# Editing a minibinder against a sponge phosphohydrolase

The target was diphosphoinositol polyphosphate phosphohydrolase 1-like isoform X1, from *Halichondria panicea*.

Target sequence: MKTVLWLRSLLCWRMNGSQAQSTVAGCNGDTHILKSDRHGQMRVYDAVDGYRLRADVVCFRDTRKEEMLLVTAKSLDVWTIPGGGYEPGETFEETALREANEEAGVEGTILEYLGTFDYSVKKTRTKLFTMVVTKELDKWQDMEKCNRQRRWFSREEAVANIRVGKPWKTAWVLLALENLHSDI

Starting binder: SSSSSSTGTLTIEVYVPGDGDEPPDFTIVVPATNPARRILKVVFALLDFALYVLEKQKKKKKK

Structure prediction before any mutation:
């Protein structure tokens, strides 16, 4: 089922509605290919189209969503949200929480699943979550391994930093912020 | 496939104008229960990024 197209003069985009049939047959729908690097680093890809499976998470101080935690990218020159590759044996929620712990040194609770984002340039398929941070560690993996920093930003500053450093993620962050009045 | 629930998804595909039938540059699948204002914010952010890409392409072709 297709939704109405709105803009076609400069850009083409479509909005399609569909029924999700997640209860059909095995629910695995996630047939994937495991590829191991030279030292046992597992990378998980969708078997149909080869997209790398990932999860990202937008970390909030609390459910008011006034402050968002960002981390420096591996390059240490821009700010981004925590995230990384799915690993066998975990749920995507567990991937999101694990990456937040490893990259930002935080623990917390998943609030909601926002959607799945495919980016053809990088061939990534990212499931996006939000979480509330309940604990901040003083030392964590990526601080020690590659000097990653973490910092709390106001919602406006977080958007500005994402737009500069990882502009394709701007839509993800804006989607996460739209639920300002959720009474979770 | 008749046992489906009423839960659905919305798929948003964004194309940057180019040659032929290329796959979309971005595809976003969100639960259909999202309010319209959330969807519009996502669409506008993606269009803003697509325009940025187009402007870089036009800058390269200008002389």
């Amino acid at each position: 089922m297709k939704t109405v197209l709105w803009l076609r003069s400069l850009l083409c985009w479509r909005m399609n509605g569909s029924q999700a049939q997640s209860t059909v047959a095995g629910c695995n729908g996630d047939t994937h290919i495991l590829k191991s690097d030279r030292h046992g680093q597992m990378r998980v890809y969708d078997a149909v189209d080869g997209y790398r499976l990932r999860a990202d998470v937008v970390c909030f101080r609390d459910t008011r969503k006034e402050e968002m935690l960002l981390v420096t990218a591996k390059s240490l020159d821009v700010w981004t949200i925590p995230g990384g590759g799915y690993e066998p044996g975990e749920t995507f929620e567990e991937t999101a929480l694990r990456e937040a712990n490893e990259e930002a040194g935080v623990e917390g609770t998943i609030l909601e699943y926002l959607g799945t984002f495919d980016y053809s340039v990088k061939k990534t398929r990212t499931k996006l979550f939000t979480m509330v941070v309940t604990k901040e560690l003083d030392k964590w993996q990526d601080m020690e391994k590659c000097n990653r920093q973490r910092r709390w930003f106001s919602r406006e500053e977080a958007v500005a930093n994402i737009r500069v450093g990882k502009p394709w993620k701007t839509a993800w962050v804006l989607l996460a912020l739209e639920n300002l009045h959720s009474d979770i | 496939s008749s046992s489906s629930s009423s839960t659905g998804t919305l798929t948003i595909e964004v194309y940057v104008p180019g040659d032929g039938d290329e796959p979309p540059d971005f595809t976003i699948v969100v639960p259909a229960t999202n309010p319209a204002r959330r969807i519009l914010k996502v669409v506008f952010a993606l269009l803003d990024f697509a325009l940025y890409v187009l402007e870089k392409q036009k800058k390269k072709k200008k002389k």

All structures and binding outcomes here were predicted by computation, and none was measured.

## S4T and S5Y

Binder Ser4 and Ser5, in the N-terminal loop, had no lasting contact with the target. Predicted affinity was essentially unchanged, and the starting design was retained. The mutant could not be placed with confidence, so its contacts were uncertain.

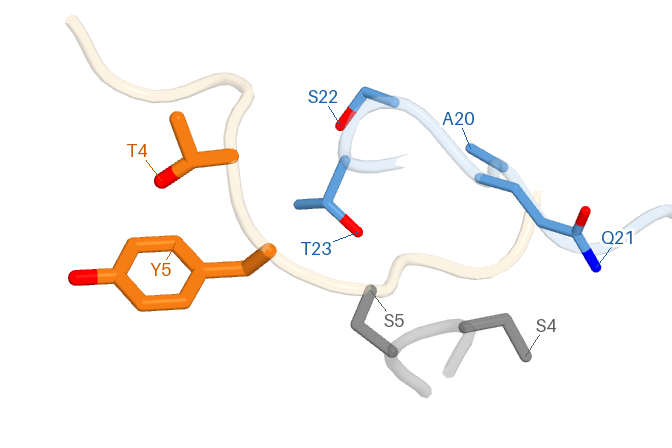
S4T and S5Y overlaid on the earlier pose near target Ala20 to Thr23, with old side chains gray, new ones orange and target residues blue. These views use one predicted model apiece and draw its polar contacts as dashes; some don't hold up in repeat predictions, and the text doesn't count them.

## R38A and Q57R

In the binder's helix, Arg38 lay against target Leu175 and Glu178 and hydrogen-bonded to the Leu175 backbone, but sat near the positive charge of target Lys65. Binder Gln57 made no persistent contact.

The calculation favored this mutant, and both edits were carried forward. Ala38 still met target Glu178, Arg57 stayed off the interface, and binder Asn34 gained a hydrogen bond to target Asn179. Relief of charge repulsion may have helped, although neither edit was tested alone.

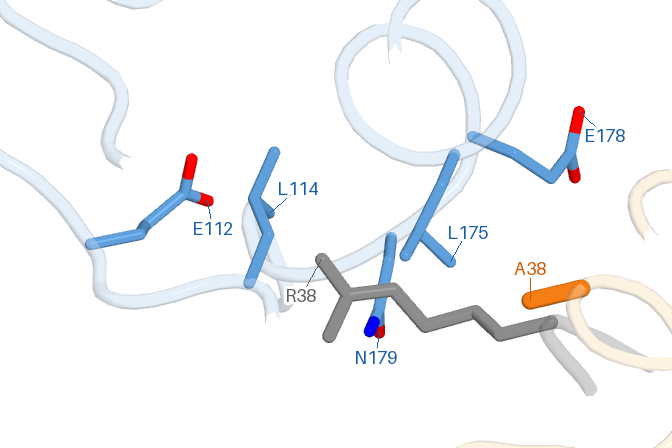
R38A beside target Leu175, Glu178 and Asn179.

## P17S and V30P

Binder Pro17, in a loop, rested on target Leu10, while Val30, in the binder's second strand, grazed target Leu114, Gly115 and Leu175. Predicted affinity fell sharply, and the mutant was dropped.

No reliable pose emerged. Proline lacks a backbone NH and often distorts strands, so V30P may have disturbed the neighboring pairing of binder Val29 with target Thr116.

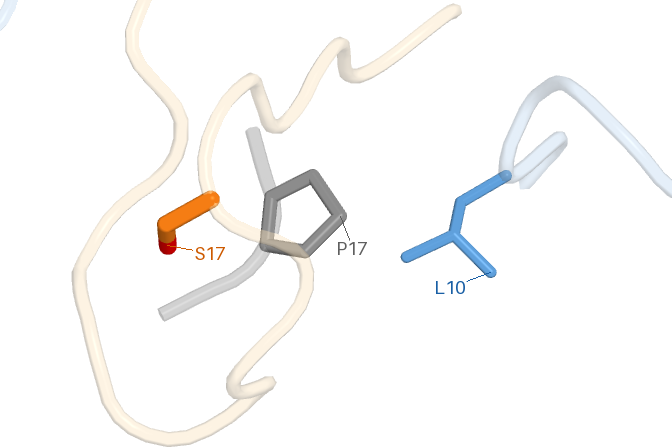
P17S near target Leu10.

## K41E and L54F

Both positions lay in the binder's helix, where Lys41 formed a salt bridge with target Glu178 and Leu54 touched target Leu10. This mutant was a far poorer predicted binder and was discarded.

Its placement was uncertain. Exchanging an attractive charge pair for two neighboring acids was a plausible cause, but the bulkier Phe54 could also have contributed.

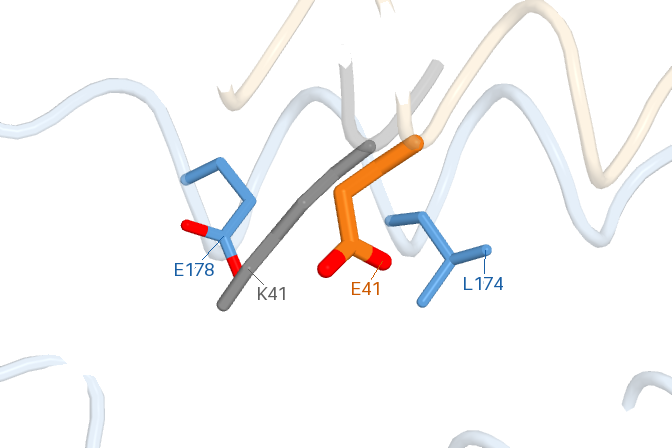
K41E beside target Leu174 and Glu178.

## F26R and P35Y

Phe26, in the binder's second strand, nestled among target Phe117, Tyr119 and Trp168. Binder Pro35, in a loop, only brushed target Asn179. The calculation strongly disfavored the pair, and neither was kept.

The model gave no dependable pose. A charged arginine probably suited this aromatic cluster poorly, though its effect could not be separated from that of P35Y.

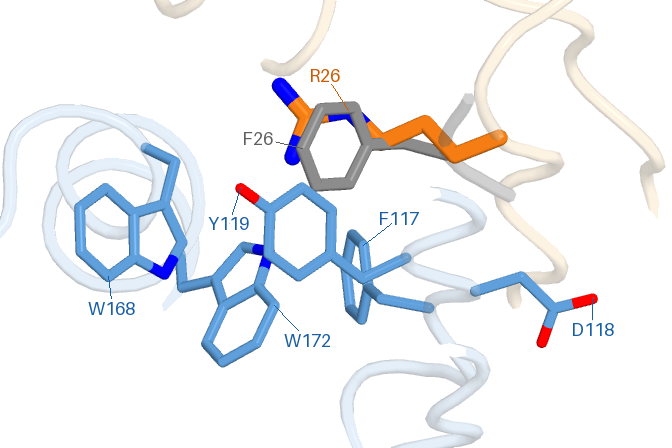
F26R among target Phe117, Tyr119, Trp168 and Trp172.

## I12E and F26Y

Ile12, in the binder's first strand, lightly touched target Trp13 and Arg14, and Phe26 occupied the aromatic cluster. Predicted affinity fell steeply, leaving the best design so far in place.

Again the pose was unresolved. Both edits put polar groups where hydrocarbon had been, and either might have been costly to bury.

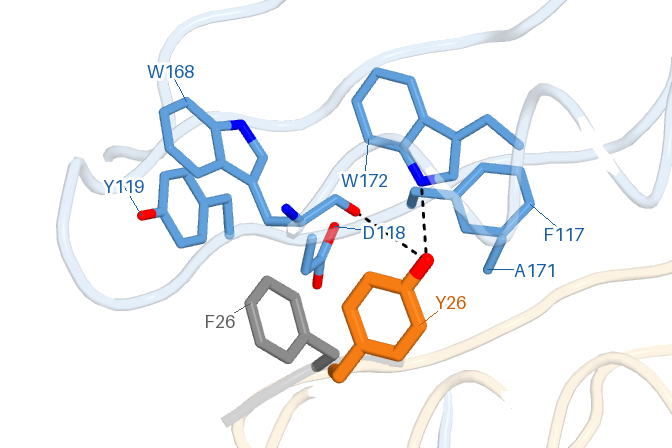
F26Y among target Phe117, Tyr119, Trp168 and Ala171.

## P17Q and L54F

Binder Pro17 and Leu54 both leaned on target Leu10. Changing them together gave a much poorer predicted binder, which was set aside.

It had no trustworthy pose. L54F had now appeared in two strongly disfavored mutants, which cast suspicion on the larger ring without isolating it.

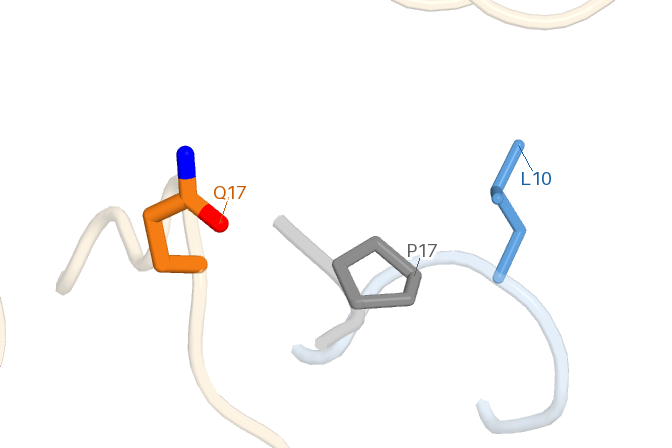
P17Q overlaid on the earlier pose near target Leu10.

## T9N and K41Y

Thr9, in the binder's first strand, skimmed target Asn16, Gly17 and Ser18, while binder Lys41 paired with target Glu178. The mutant was disfavored by the calculation and was not retained.

Asn9 grazed only target Asn16. Tyr41 still lay against target Glu178, but the salt bridge was gone. Together with K41E, this suggested that position 41 benefited from a positive charge.

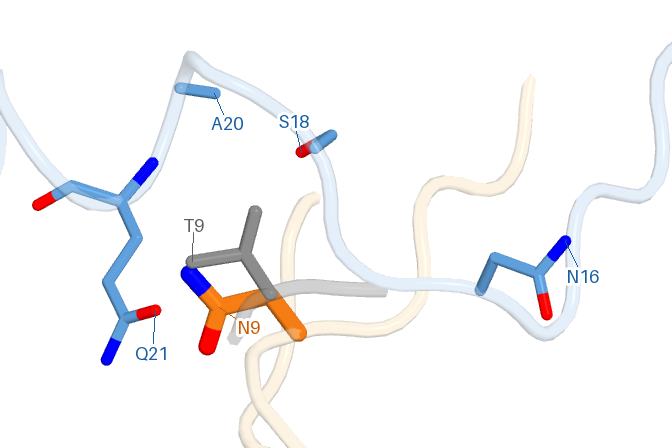
T9N near target Asn16 and Ser18.

## P17K and D25G

Binder Pro17 contacted target Leu10, and Asp25, in the binder's second strand, hydrogen-bonded through its backbone to target Ser120. Predicted affinity hardly moved, so the best design so far stood.

Lys17 brushed target Ser9 and Leu10, while Gly25 preserved the hydrogen bonds, which needed no side chain. Pro17 was evidently replaceable here, hinting that V30P and L54F mattered more in the earlier mutants at this position.

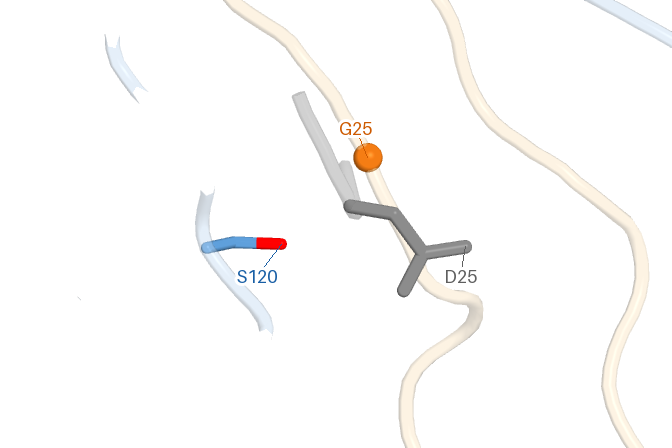
D25G beside target Ser120.

## D25L and Y52M

Binder Asp25 held target Ser120 through its backbone, and Tyr52, in the binder's helix, sat against target Pro167. Predicted affinity rose greatly, and both edits were carried forward.

Leu25 kept the hydrogen bonds and added packing against target Tyr119. Met52 still met target Pro167, and binder Leu47 gained a contact with target Leu10. Because the glycine mutant had brought no gain, new hydrophobic contact seemed a likelier explanation than simply removing the acid, although Y52M might have shared the credit.

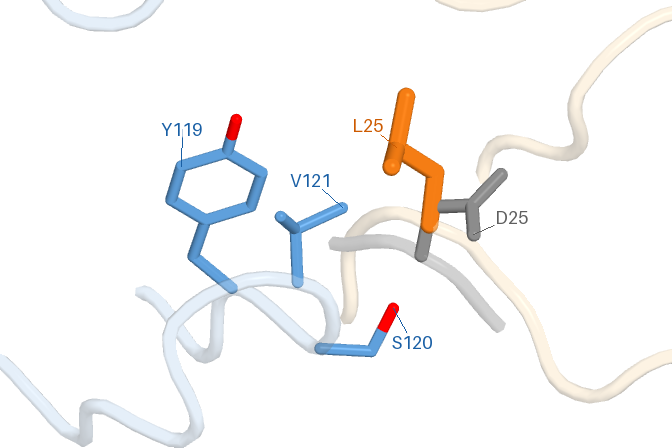
D25L beside target Tyr119, Ser120 and Val121.

## E13R and L51W

Glu13, in the binder's first strand, made glancing contact with target Ser9 and Arg14, while Leu51 in its helix had no stable target partner. The calculation showed no clear preference, and the edits were not adopted.

The pose shifted, Arg13 grazed target Leu5 and Trp6, and Trp51 found no partner. Binder Leu47 lost its contact with target Leu10, apparently at little net cost.

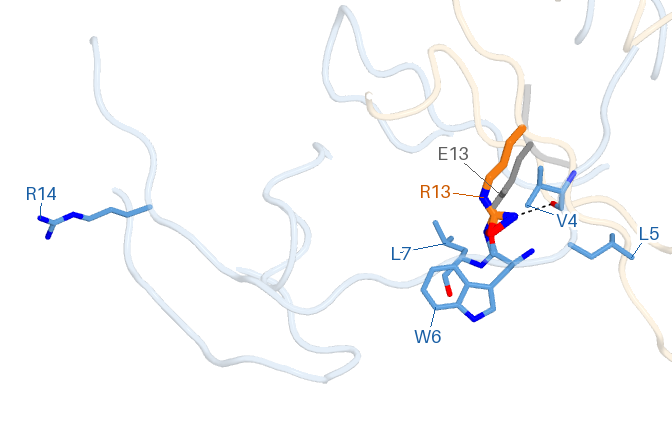
E13R with target Leu5, Trp6 and Arg14.

## G20S and P24V

Both residues lay in the loop between the binder's strands. Gly20 made no lasting contact, whereas the Pro24 backbone hydrogen-bonded to target Ser120. Strongly disfavored by the calculation, this mutant was abandoned.

It took a different pose, with Ser20 brushing target Ser120 and Val24 against target Phe117 and Tyr119. Proline's rigidity may have helped align the second strand, and the new packing did not appear to compensate.

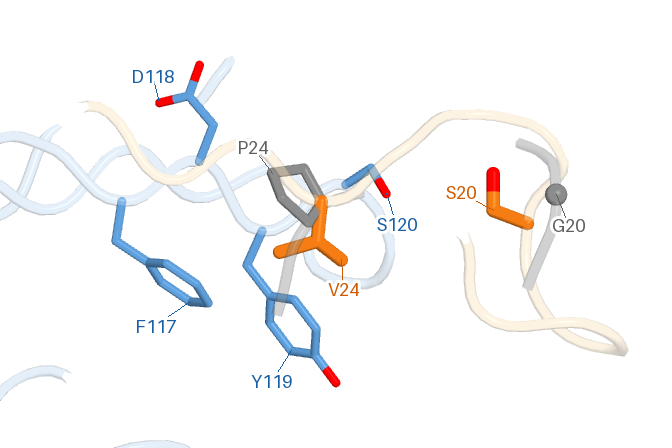
G20S and P24V near target Phe117 to Ser120, with the old binder overlaid on the new pose.

## S5D and V43A

Binder Ser5 was away from the interface, while Val43, in the binder's helix, pressed against target Trp13. Predicted affinity fell, and neither edit was kept.

Neither new residue held a target contact, the pose shifted, and binder Leu47 left target Leu10. Alanine was probably too short to reach the tryptophan ring.

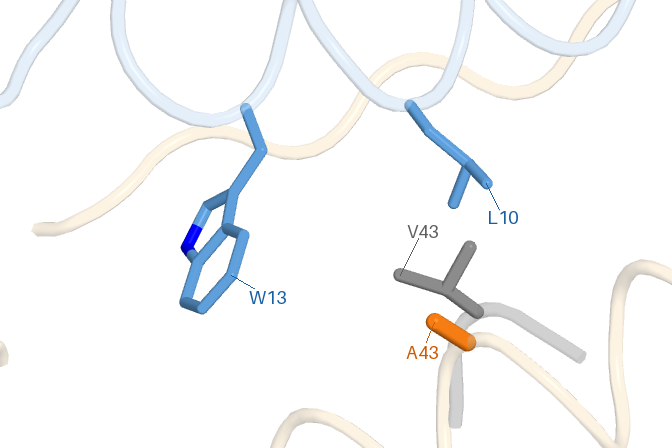
V43A near target Leu10 and Trp13.

## D48Q and F49L

In the binder's helix, Asp48 just reached target Arg163, and Phe49 contacted target Tyr119, Pro167 and Trp168. The result was a poorer predicted binder, so the best design so far remained.

Gln48 had no partner, and Leu49 retained target Pro167 and Trp168 but lost Tyr119. The pose shifted, again parting binder Leu47 from target Leu10. Leucine likely covered the aromatic patch less fully, though losing the acid near target Arg163 could also have mattered.

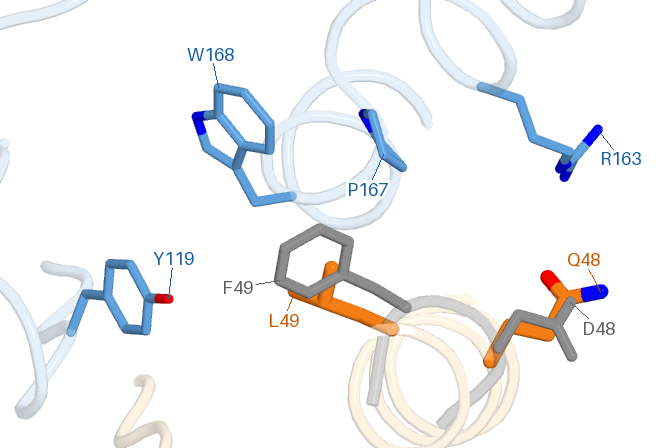
D48Q and F49L with target Tyr119, Arg163, Pro167 and Trp168.

## G20P and N34T

Of these two binder loop residues, Gly20 had no regular target contact and Asn34 hydrogen-bonded to target Asn179. The mutant was a better predicted binder, and both edits were carried forward.

Pro20 stayed clear of the target, and Thr34 only grazed target Leu175 and Asn179. Elsewhere, binder Leu10, Glu13 and Pro17 gained packing with target Met15, Arg14 and Cys12, respectively. The edited residues' own contacts did not explain the gain, but a stiffer loop might have settled the first strand.

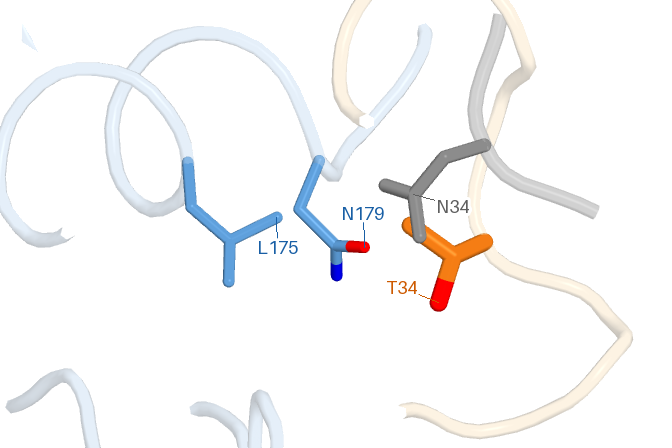
N34T near target Leu175 and Asn179.

## I12V and E55R

Binder Ile12 lay against target Met15, while Glu55, in the binder's helix, was off the interface. Predicted affinity stayed about level, and the edits were not taken up.

Val12 preserved the contact and Arg55 made none, suggesting that a slightly smaller hydrophobic residue sufficed at position 12.

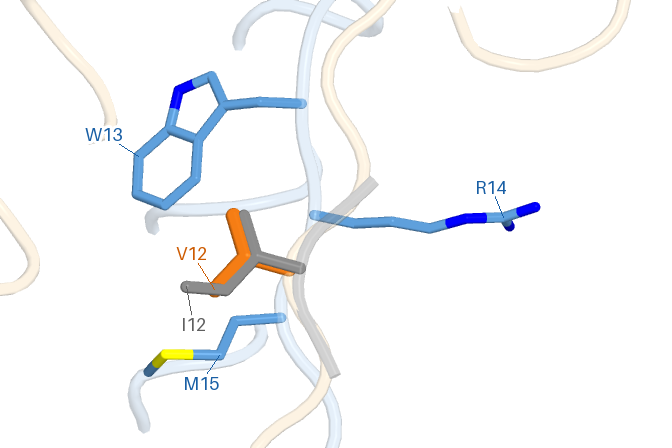
I12V beside target Trp13, Arg14 and Met15.

## What the predictions favored

The best design overall carried G20P, D25L, N34T, R38A, Y52M and Q57R. It was a far better predicted binder than the start, with a confidently modelled interface.

Final binder: SSSSSSTGTLTIEVYVPGDPDEPPLFTIVVPATTPARAILKVVFALLDFALMVLEKRKKKKKK

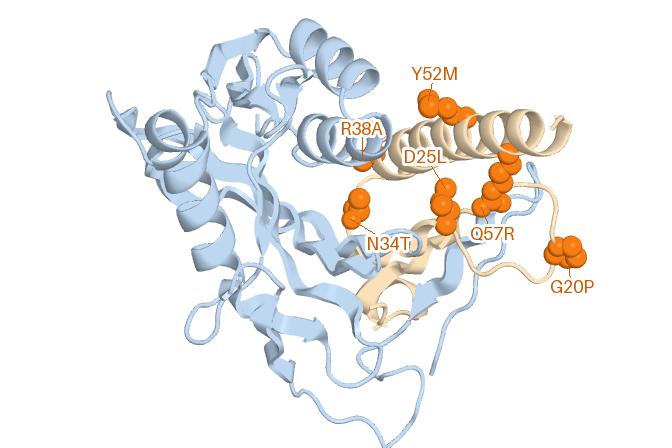
The final complex, with the target pale blue, the binder pale orange and side chains that differ from the start as orange spheres.

Because edits came in pairs, preferences at single positions remained inferences. The predictions favored backbone pairing along two target segments: binder residues 9, 11, 13 and 15 with target Ser18, Asn16, Arg14 and Cys12, and binder residues 25, 27 and 29 with target Ser120, Asp118 and Thr116.

They also favored hydrophobic cover. Binder Leu25, Phe26, Ile28 and Phe49 lay over the patch formed by target Phe117, Tyr119 and Trp168, with Met52 on target Pro167. Binder Val42, Ala45 and Leu46 met the target helix around Ala171, Val43 and Leu47 covered target Trp13, and isoleucine or valine at position 12 met target Met15. Near target Glu178, the preferred design had positive side chains at binder positions 37 and 41 and a small neutral one at 38.

The calculation disfavored mutants that put polar groups at binder positions 12 or 26, removed the charge at 41, shrank 43 or 49, enlarged 54, replaced Pro24, or introduced proline into the second strand.